# Mutating a nanobody against dynein light chain roadblock

The target is dynein light chain roadblock from Neoptera.

Target sequence: MSQEVEETLKRIQSHKGVVGTIVVNNEGIPVKSTLDNTSTVQYAGLMSQLSDKARSVVRDLDPSNDLSFLRVRSKKHEIMVAPDKDFLLIVIQNPTD

Starting nanobody, numbered sequentially along the chain: EVQLLESGGGEVQPGGSLRLSCAASGFTLSDYLLSWYRQAPGKQREWVSVIGAGNYTRYAESVKGRFTISRDNAKNTLYLQMSSLRAEDTAVYYCARFGLKGGFYYIDSWGQGTLVTVKP

This is the structural model for those sequences.
């Protein structure tokens, strides 16, 4: 995991309302998490599947395009998924107004 | 004590199929990320497939479309269904469990391995 990724994770962790962060490698395996094992396995699996579908939709609509960012807001949380060539970053946060 | 025990390996003709099993004890299999790895003679151990919560699965490109990872929670057993086998699939196959410690994921348990030989 690059030094730039680690620095970005530290900044994100310091923001109010961040519940957790998960880093998933390009094999789909979580490599780092601030959550417990059960939560990490659940978020990583479900959000990776959703992210895969979102990428497929973006490419089907325009083959020259690619997914850069996915944000899912629910009553309790907002989940950000930011794909990169080497990893997937998942951030779970409390919604702010 | 956490234990993983593979079985189901053997010799098979090219194009054939095998199902590998990994019996888990000492933990509830569905609570963990589980994977298959393989190691061909003289090569480094390489990732094959992973299964997580919600039937989340991923596969190495070299096996995608030919191998299927699954599990039976009632039997606490992980499976790898292999089809369209090729000579390059010859390897010792290992199941592995990921654990979380200090914010990082590691393989914290390996099985002993089961040998799959695809005859030339």
């Amino acid at each position: 995991m690059s030094q730039e990724v680690e620095e970005t994770l530290k900044r994100i962790q310091s923001h109010k309302g961040v519940v957790g962060t998960i880093v998933v490698n390009n094999e789909g395996i979580p490599v780092k998490s601030t959550l417990d094992n059960t939560s990490t396995v659940q978020y990583a699996g479900l959000m990776s599947q959703l992210s895969d579908k979102a990428r497929s939709v973006v490419r089907d609509l325009d083959p020259s395009n690619d997914l850069s960012f996915l944000r899912v807001r629910s009553k309790k949380h907002e989940i950000m998924v930011a794909p990169d060539k080497d990893f997937l970053l998942i951030v779970i946060q409390n919604p702010t107004d | 004590e956490v234990q993983l025990l593979e079985s189901g390996g053997g010799e098979v003709q090219p194009g054939g199929s095998l199902r590998l099993s990994c019996a888990a004890s000492g933990f509830t299999l569905s609570d963990y990320l589980l994977s298959w790895y393989r190691q061909a003679p003289g090569k480094q151990r390489e990732w094959v497939s992973v299964i997580g919560a919600g039937n989340y699965t991923r596969y190495a490109e070299s096996v995608k479309g030919r191998f299927t990872i699954s599990r039976d929670n009632a039997k606490n057993t992980l499976y790898l269904q292999m089809s369209s086998l090729r000579a390059e699939d010859t390897a010792v196959y290992y199941c592995a469990r990921f654990g979380l410690k200090g914010g990082f994921y590691y393989i914290d348990s390996w099985g002993q391995g089961t040998l799959v030989t695809v005859k030339p």

All structures and outcomes here come from computation, and none has been measured in the laboratory.

## Step 1: L100F and Y105F

What happens when two CDR3 residues of the starting nanobody become phenylalanine?

With L100F and Y105F, the design ranks worse, so the starting sequence remains the baseline. There, L100 rests on target D36 and N37. Binder Y105 lies against target P30, V31 and T40, hydrogen-bonds to N37 and pairs its backbone with that of V31. The variant cannot be placed reliably, so its contacts cannot show which mutation is responsible.

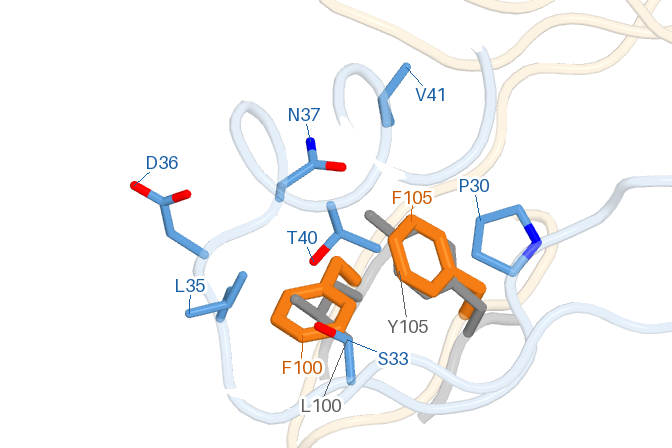
L100F and Y105F, with old side chains in gray, new ones in orange and target residues, including P30, D36 and N37, in blue. Dashes in these pictures mark polar contacts in a single prediction; the text follows the consensus of the predictions, so the two can differ.

## Step 2: D31R, F104Y and Y105L

How does a charge reversal in CDR1 fare alongside two mutations in CDR3?

D31R, F104Y and Y105L leave the ranking about level, and the baseline stays. R31 keeps the backbone hydrogen bond to target N37, while Y104 adds hydrogen bonds to target E6 and K32. L105 holds on to target P30, V31 and T40 but gives up the bonds to N37. The gains and losses may cancel.

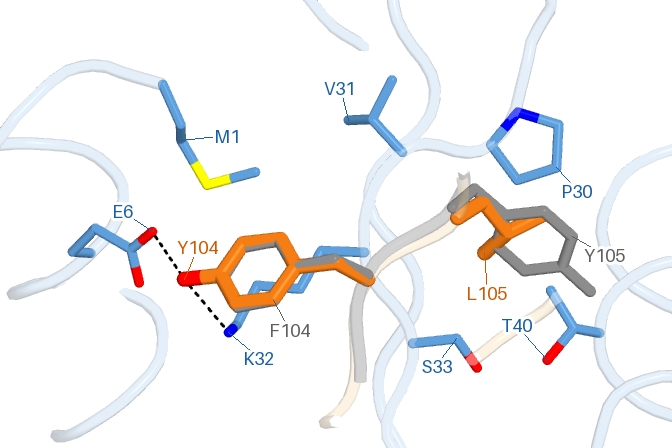
F104Y and Y105L beside target E6, P30, V31, K32 and T40.

## Step 3: R58K, L100P and Y105F

What follows from lysine in CDR2, with proline and phenylalanine in CDR3?

The calculation disfavors R58K, L100P and Y105F, and they are dropped. In the baseline, R58 touches target E27 and forms a salt bridge with D52, while L100 and Y105 both reach target N37. The new arrangement is uncertain. Proline could restrict the CDR3 backbone, but its effect is not isolated.

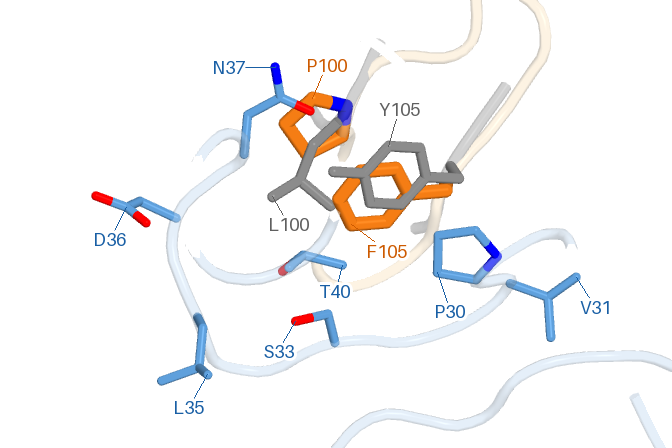
L100P and Y105F near target P30, V31, D36 and N37.

## Step 4: R58K and Y105E

How does the same lysine do when position 105 carries a negative charge?

R58K with Y105E ranks far worse and is discarded. No dependable model of the complex emerges. Glutamate plausibly suits this site poorly, since it would put a charge where a ring covered the nonpolar target residues P30 and V31, though R58K may also contribute.

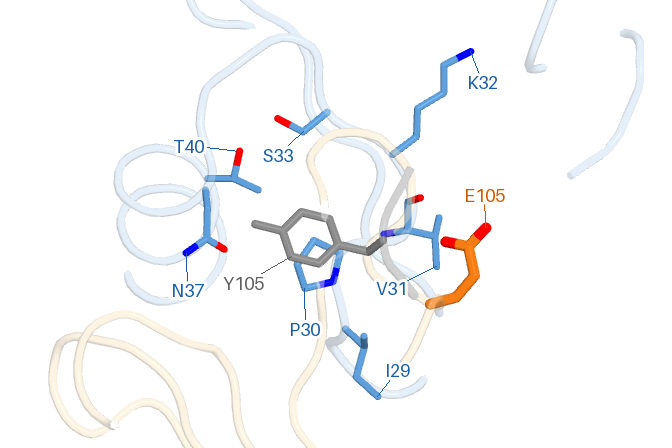
Y105E laid onto the baseline's pose, among target P30, V31, N37 and T40.

## Step 5: K101T and Y105M

Where do threonine and methionine in CDR3 leave the design?

K101T and Y105M come out ahead in the prediction and become the baseline. Position 101 has no lasting target contact before or after. M105 retains only the packing against target P30. Elsewhere, L100 gains target S33, while binder W47 and V50 lose target I29. These contacts do not explain the improvement, and neither mutation can take sole credit.

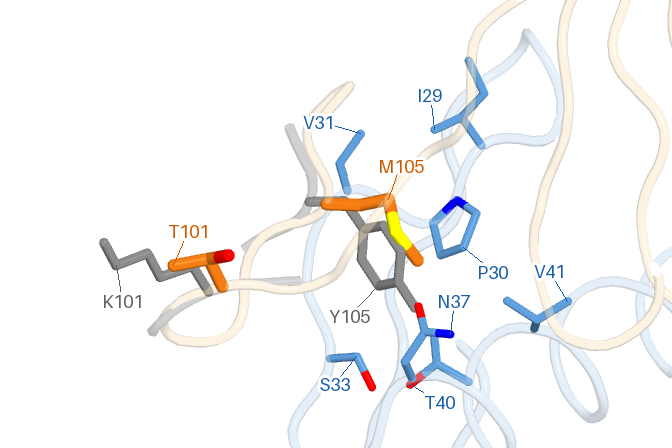
K101T and Y105M with target I29, P30, V31, S33 and N37.

## Step 6: Y56T and F98I

What is the effect of trading aromatic rings in CDR2 and CDR3 for smaller, branched side chains?

Y56T and F98I fall far behind in the prediction and are not kept. Baseline Y56 spreads over target G28 and the helix residues G45, S48 and Q49, while F98 leans on target I29. The variant has no trustworthy placement. Glycines leave room for a broad ring to lie close to the target backbone, and threonine probably cannot cover that surface. Losing the ring at 98 may add to the cost.

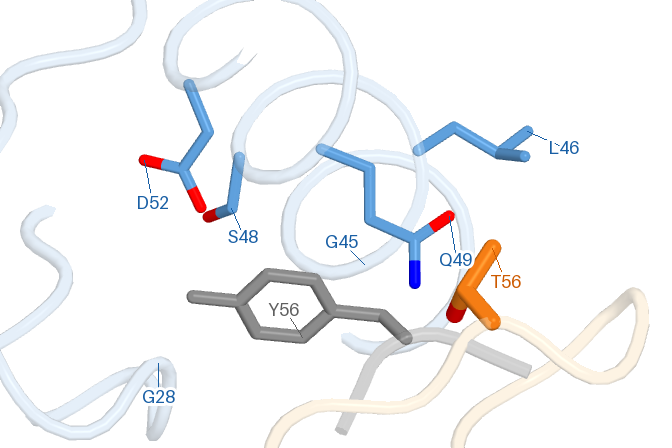
Y56T facing target G28, G45, S48 and Q49.

## Step 7: D31I and G103Q

How does the design respond to isoleucine in CDR1 and glutamine in place of a CDR3 glycine?

The calculation favors D31I with G103Q, and both join the baseline. I31 keeps the hydrogen bond to target N37, which runs through the backbone. Q103 preserves the backbone pairing with target S33 and now also packs against K32 and S33. This extra coverage of a target strand is a plausible source of the gain, although D31I may share in it.

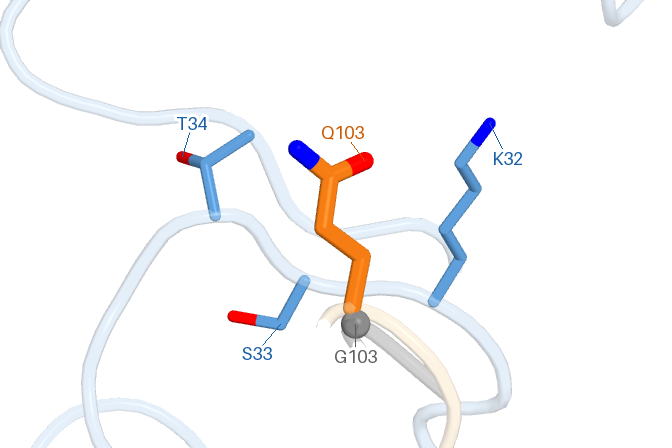
G103Q alongside target K32, S33 and T34.

## Step 8: A53P and G54K

What comes of placing proline and lysine side by side in CDR2?

The design with A53P and G54K ranks far worse, leaving the baseline unchanged. Beforehand, A53 sits against target V41 and Q42, and the G54 backbone hydrogen-bonds to target Q49. Afterward, the binder's position is unresolved. Adding proline and removing glycine both narrow the shapes a backbone can adopt, so the loop may no longer fit this helix.

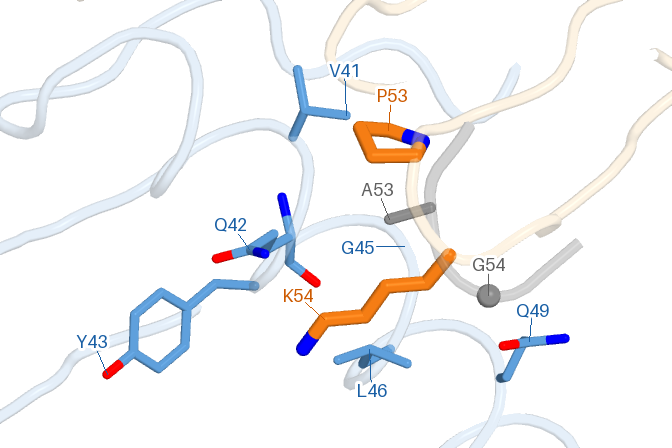
A53P and G54K laid onto the baseline's pose, near target V41, Q42 and Q49.

## Step 9: L100Y and G102T

Does more bulk in the middle of CDR3 change the ranking?

L100Y and G102T are strongly disfavored by the calculation and set aside. Baseline L100 fits against target S33, D36 and N37, and G102 only grazes S33. The variant's contacts cannot be read with confidence. Tyrosine might crowd the site, or threonine might hinder a turn that glycine allows.

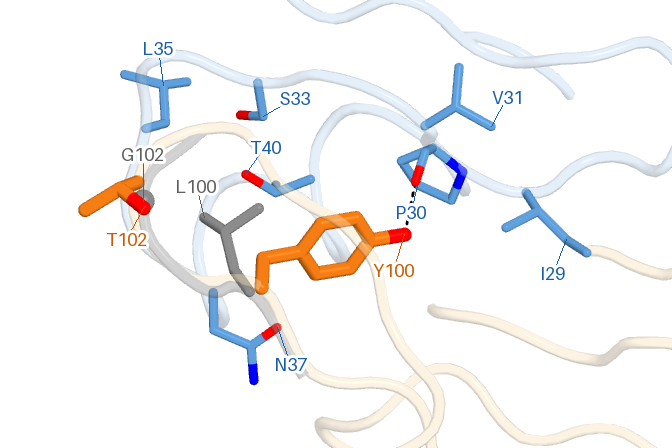
L100Y and G102T near target S33, L35 and N37.

## Step 10: Q103G and M105Y

What if two CDR3 positions return to their starting residues?

Q103G and M105Y come out behind, so the baseline keeps Q103 and M105. G103 maintains its backbone bond to target S33 but loses the packing on K32 and S33. M105 by now touches target P30 and V31 and pairs with the V31 backbone; Y105 does the same, adding T40 and hydrogen bonds to N37. Binder L100 also loses target S33. Extra hydrogen bonds evidently do not guarantee a better ranking.

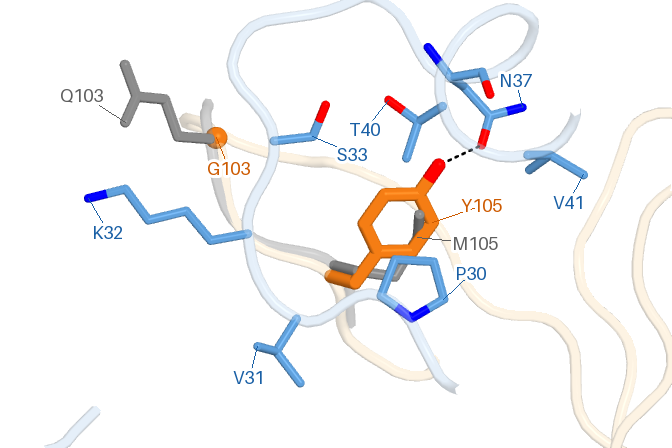
Q103G and M105Y with target P30, V31, K32, S33 and N37.

## Step 11: R58K, F98W and Q103G

How does glycine at 103 fare with lysine at 58 and a larger ring at 98?

R58K, F98W and Q103G rank about the same as the baseline and are not adopted. K58 exchanges the salt bridge with target D52 for a hydrogen bond to the target N26 backbone. W98 still covers target I29, which binder V50 now reaches too, and G103 again sheds its packing. Either each mutation is mild or their effects offset one another.

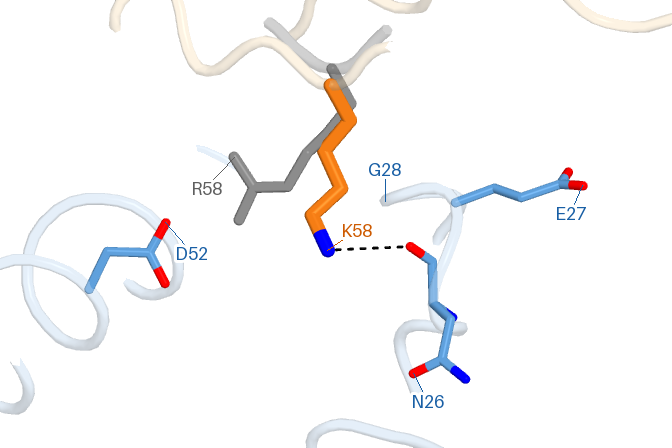
R58K among target N26, E27, G28 and D52.

## Step 12: A53T, F98Y and M105F

What do hydroxyl groups at 53 and 98 and a phenyl ring at 105 do together?

A53T, F98Y and M105F rank better and form the new baseline. In CDR2, T53 keeps target V41 but leaves Q42. In CDR3, Y98 stays on target I29, and F105 extends beyond target P30 and V31 to T40 and V41. Binder L33 moves from target P30 to V41, and binder W47 and V50 regain target I29. Fuller nonpolar packing probably outweighs the contacts lost between binder G54 and target Q49 and between binder R58 and target E27, but no single mutation is isolated.

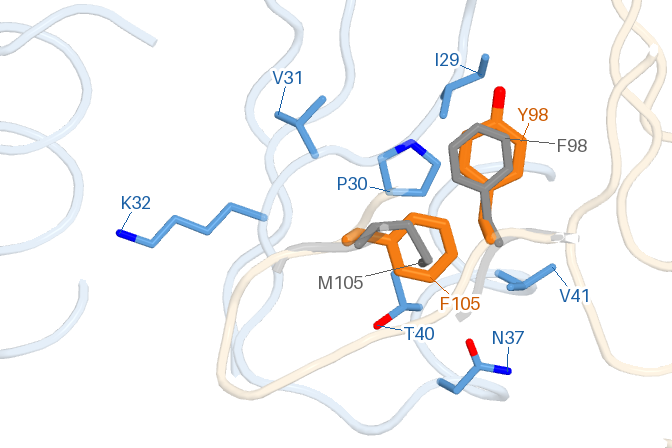
F98Y and M105F against target I29, P30, V31, T40 and V41.

## Step 13: Y32F and Y98L

What happens when a CDR1 tyrosine becomes phenylalanine and a CDR3 tyrosine becomes leucine?

The prediction puts Y32F with Y98L far behind, and both tyrosines stay. F32 still rests on target N37, but L98 merely brushes target I29 and N37. Binder L33 also slips from target I29 to P30. Uncovering I29 is the likelier cause, suggesting that position 98 needs a ring's reach, though the lost hydroxyl at 32 could matter too.

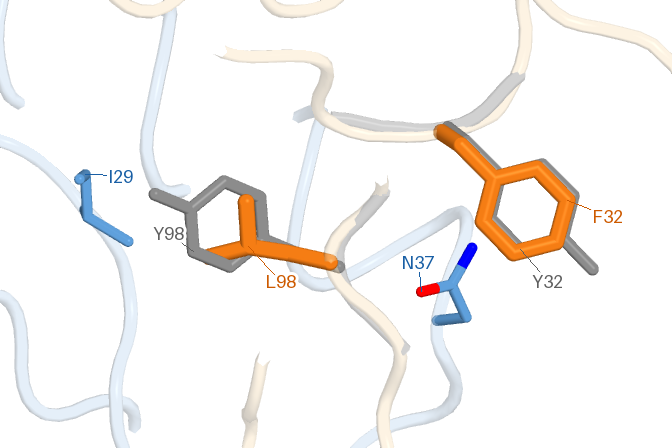
Y32F and Y98L beside target I29 and N37.

## Step 14: T53A, R58K and F105P

How do alanine and lysine in CDR2 combine with proline at 105?

T53A, R58K and F105P rank worse and are not carried forward. The binder shifts on the target: A53 meets target Q42 instead of V41, and K58 touches target E27 without bridging to D52. P105 contacts target I29 and V31 but loses P30, T40, V41 and the backbone bond to V31. Proline lacks an amide hydrogen, which could explain the broken pairing.

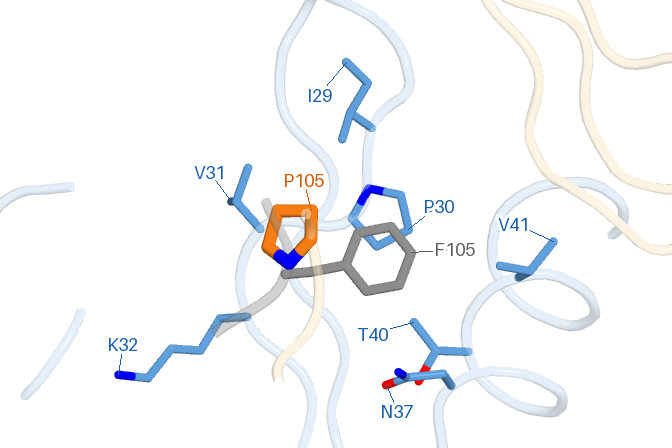
F105P with target I29, P30, V31, T40 and V41.

## Step 15: Y32T and F105Y

What results from removing a ring in CDR1 while adding a hydroxyl at 105?

The calculation heavily disfavors Y32T with F105Y, and the baseline holds. Y32 lay against target N37, whereas T32 makes no consistent contact. Y105 keeps target P30, V31 and T40 and gains a hydrogen bond to N37, but loses V41. Either loss of packing could underlie the drop.

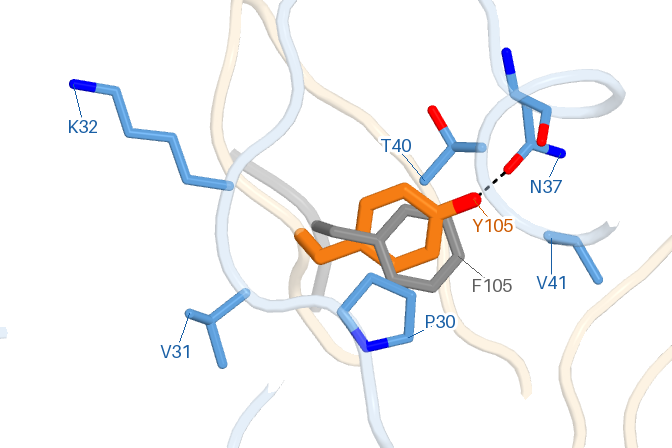
F105Y near target P30, V31, N37, T40 and V41.

## Step 16: R58K and F105Y

How does tyrosine at 105 do when its partner is lysine at 58?

R58K with F105Y ranks far worse, so neither is retained. K58 keeps the salt bridge to target D52 and adds contacts with N26 and E27. Y105 again trades target V41 for a bond to N37, and binder L100 loses its hold on that asparagine. Since R58K was tolerated in step 11 and F105Y recurs from step 15, suspicion falls on the hydroxyl, although it is never tested alone.

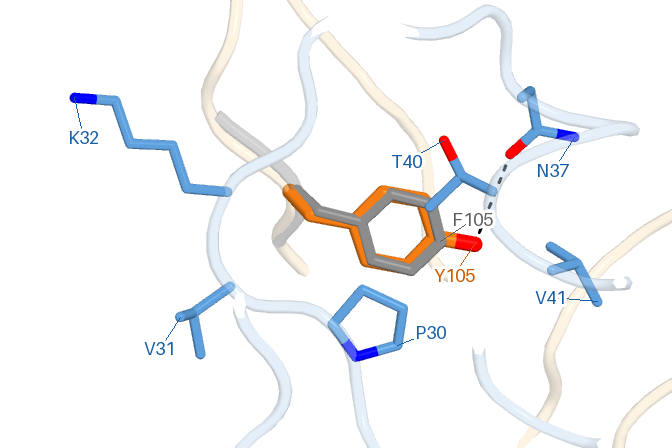
F105Y surrounded by target P30, V31, K32, N37 and V41.

## Step 17: Y98G and Q103G

What is the result of putting glycine at two CDR3 positions?

Y98G and Q103G come out far behind and are rejected. G98 loses target I29 and scarcely reaches N37, while G103 keeps only its backbone bond to target S33. In CDR2, N55 and Y56 lose their hydrogen bonds to target Q49 and G28, respectively. Q103G also appeared in the level result of step 11, so the missing ring at 98 probably matters more.

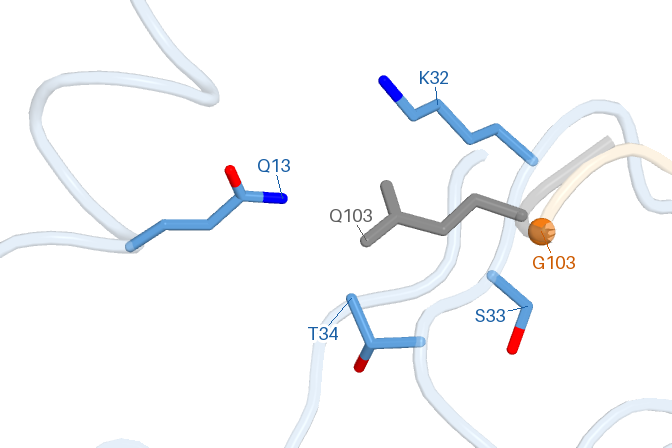
Q103G next to target Q13, K32, S33 and T34.

## The final design and what the target favors

The best design is the baseline from step 12, carrying D31I, A53T, F98Y, K101T, G103Q and Y105F. It ranks far better than the start, and its predicted interface is moderately confident.

Final sequence: EVQLLESGGGEVQPGGSLRLSCAASGFTLSIYLLSWYRQAPGKQREWVSVIGTGNYTRYAESVKGRFTISRDNAKNTLYLQMSSLRAEDTAVYYCARYGLTGQFFYIDSWGQGTLVTVKP

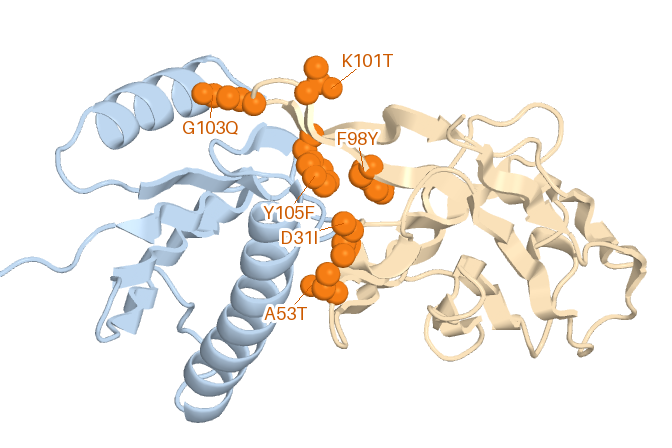
The whole final complex, with the target in pale blue, the binder in pale orange and side chains that differ from the start as orange spheres.

The predictions favor a binder that covers the largely nonpolar patch formed by target I29, P30, V31, T40 and V41. Binder position 105 does best in these designs with a hydrophobic side chain, phenylalanine in the final setting, and a backbone free to pair with target V31. Position 98 appears to need an aromatic ring over target I29, supported by binder L33, W47 and V50.

Around this core, the favored design keeps Y56 against the target helix, Y32 and L100 on target N37, and F104 on target K32. Binder Q103 adds packing to a backbone bond with target S33. R58 supplies a positive charge for target D52, and no variant with lysine there comes out ahead.

The calculations disfavor combinations that remove the rings at binder positions 32, 56 or 98, put proline at 53, 100 or 105, place a ring at 100, or replace G54 or G102. Glutamate at 105, or a return to tyrosine there, also accompanies poorer rankings. Because mutations always come in groups, these preferences are inferences, but overall the predictions reward close packing more consistently than additional hydrogen bonds.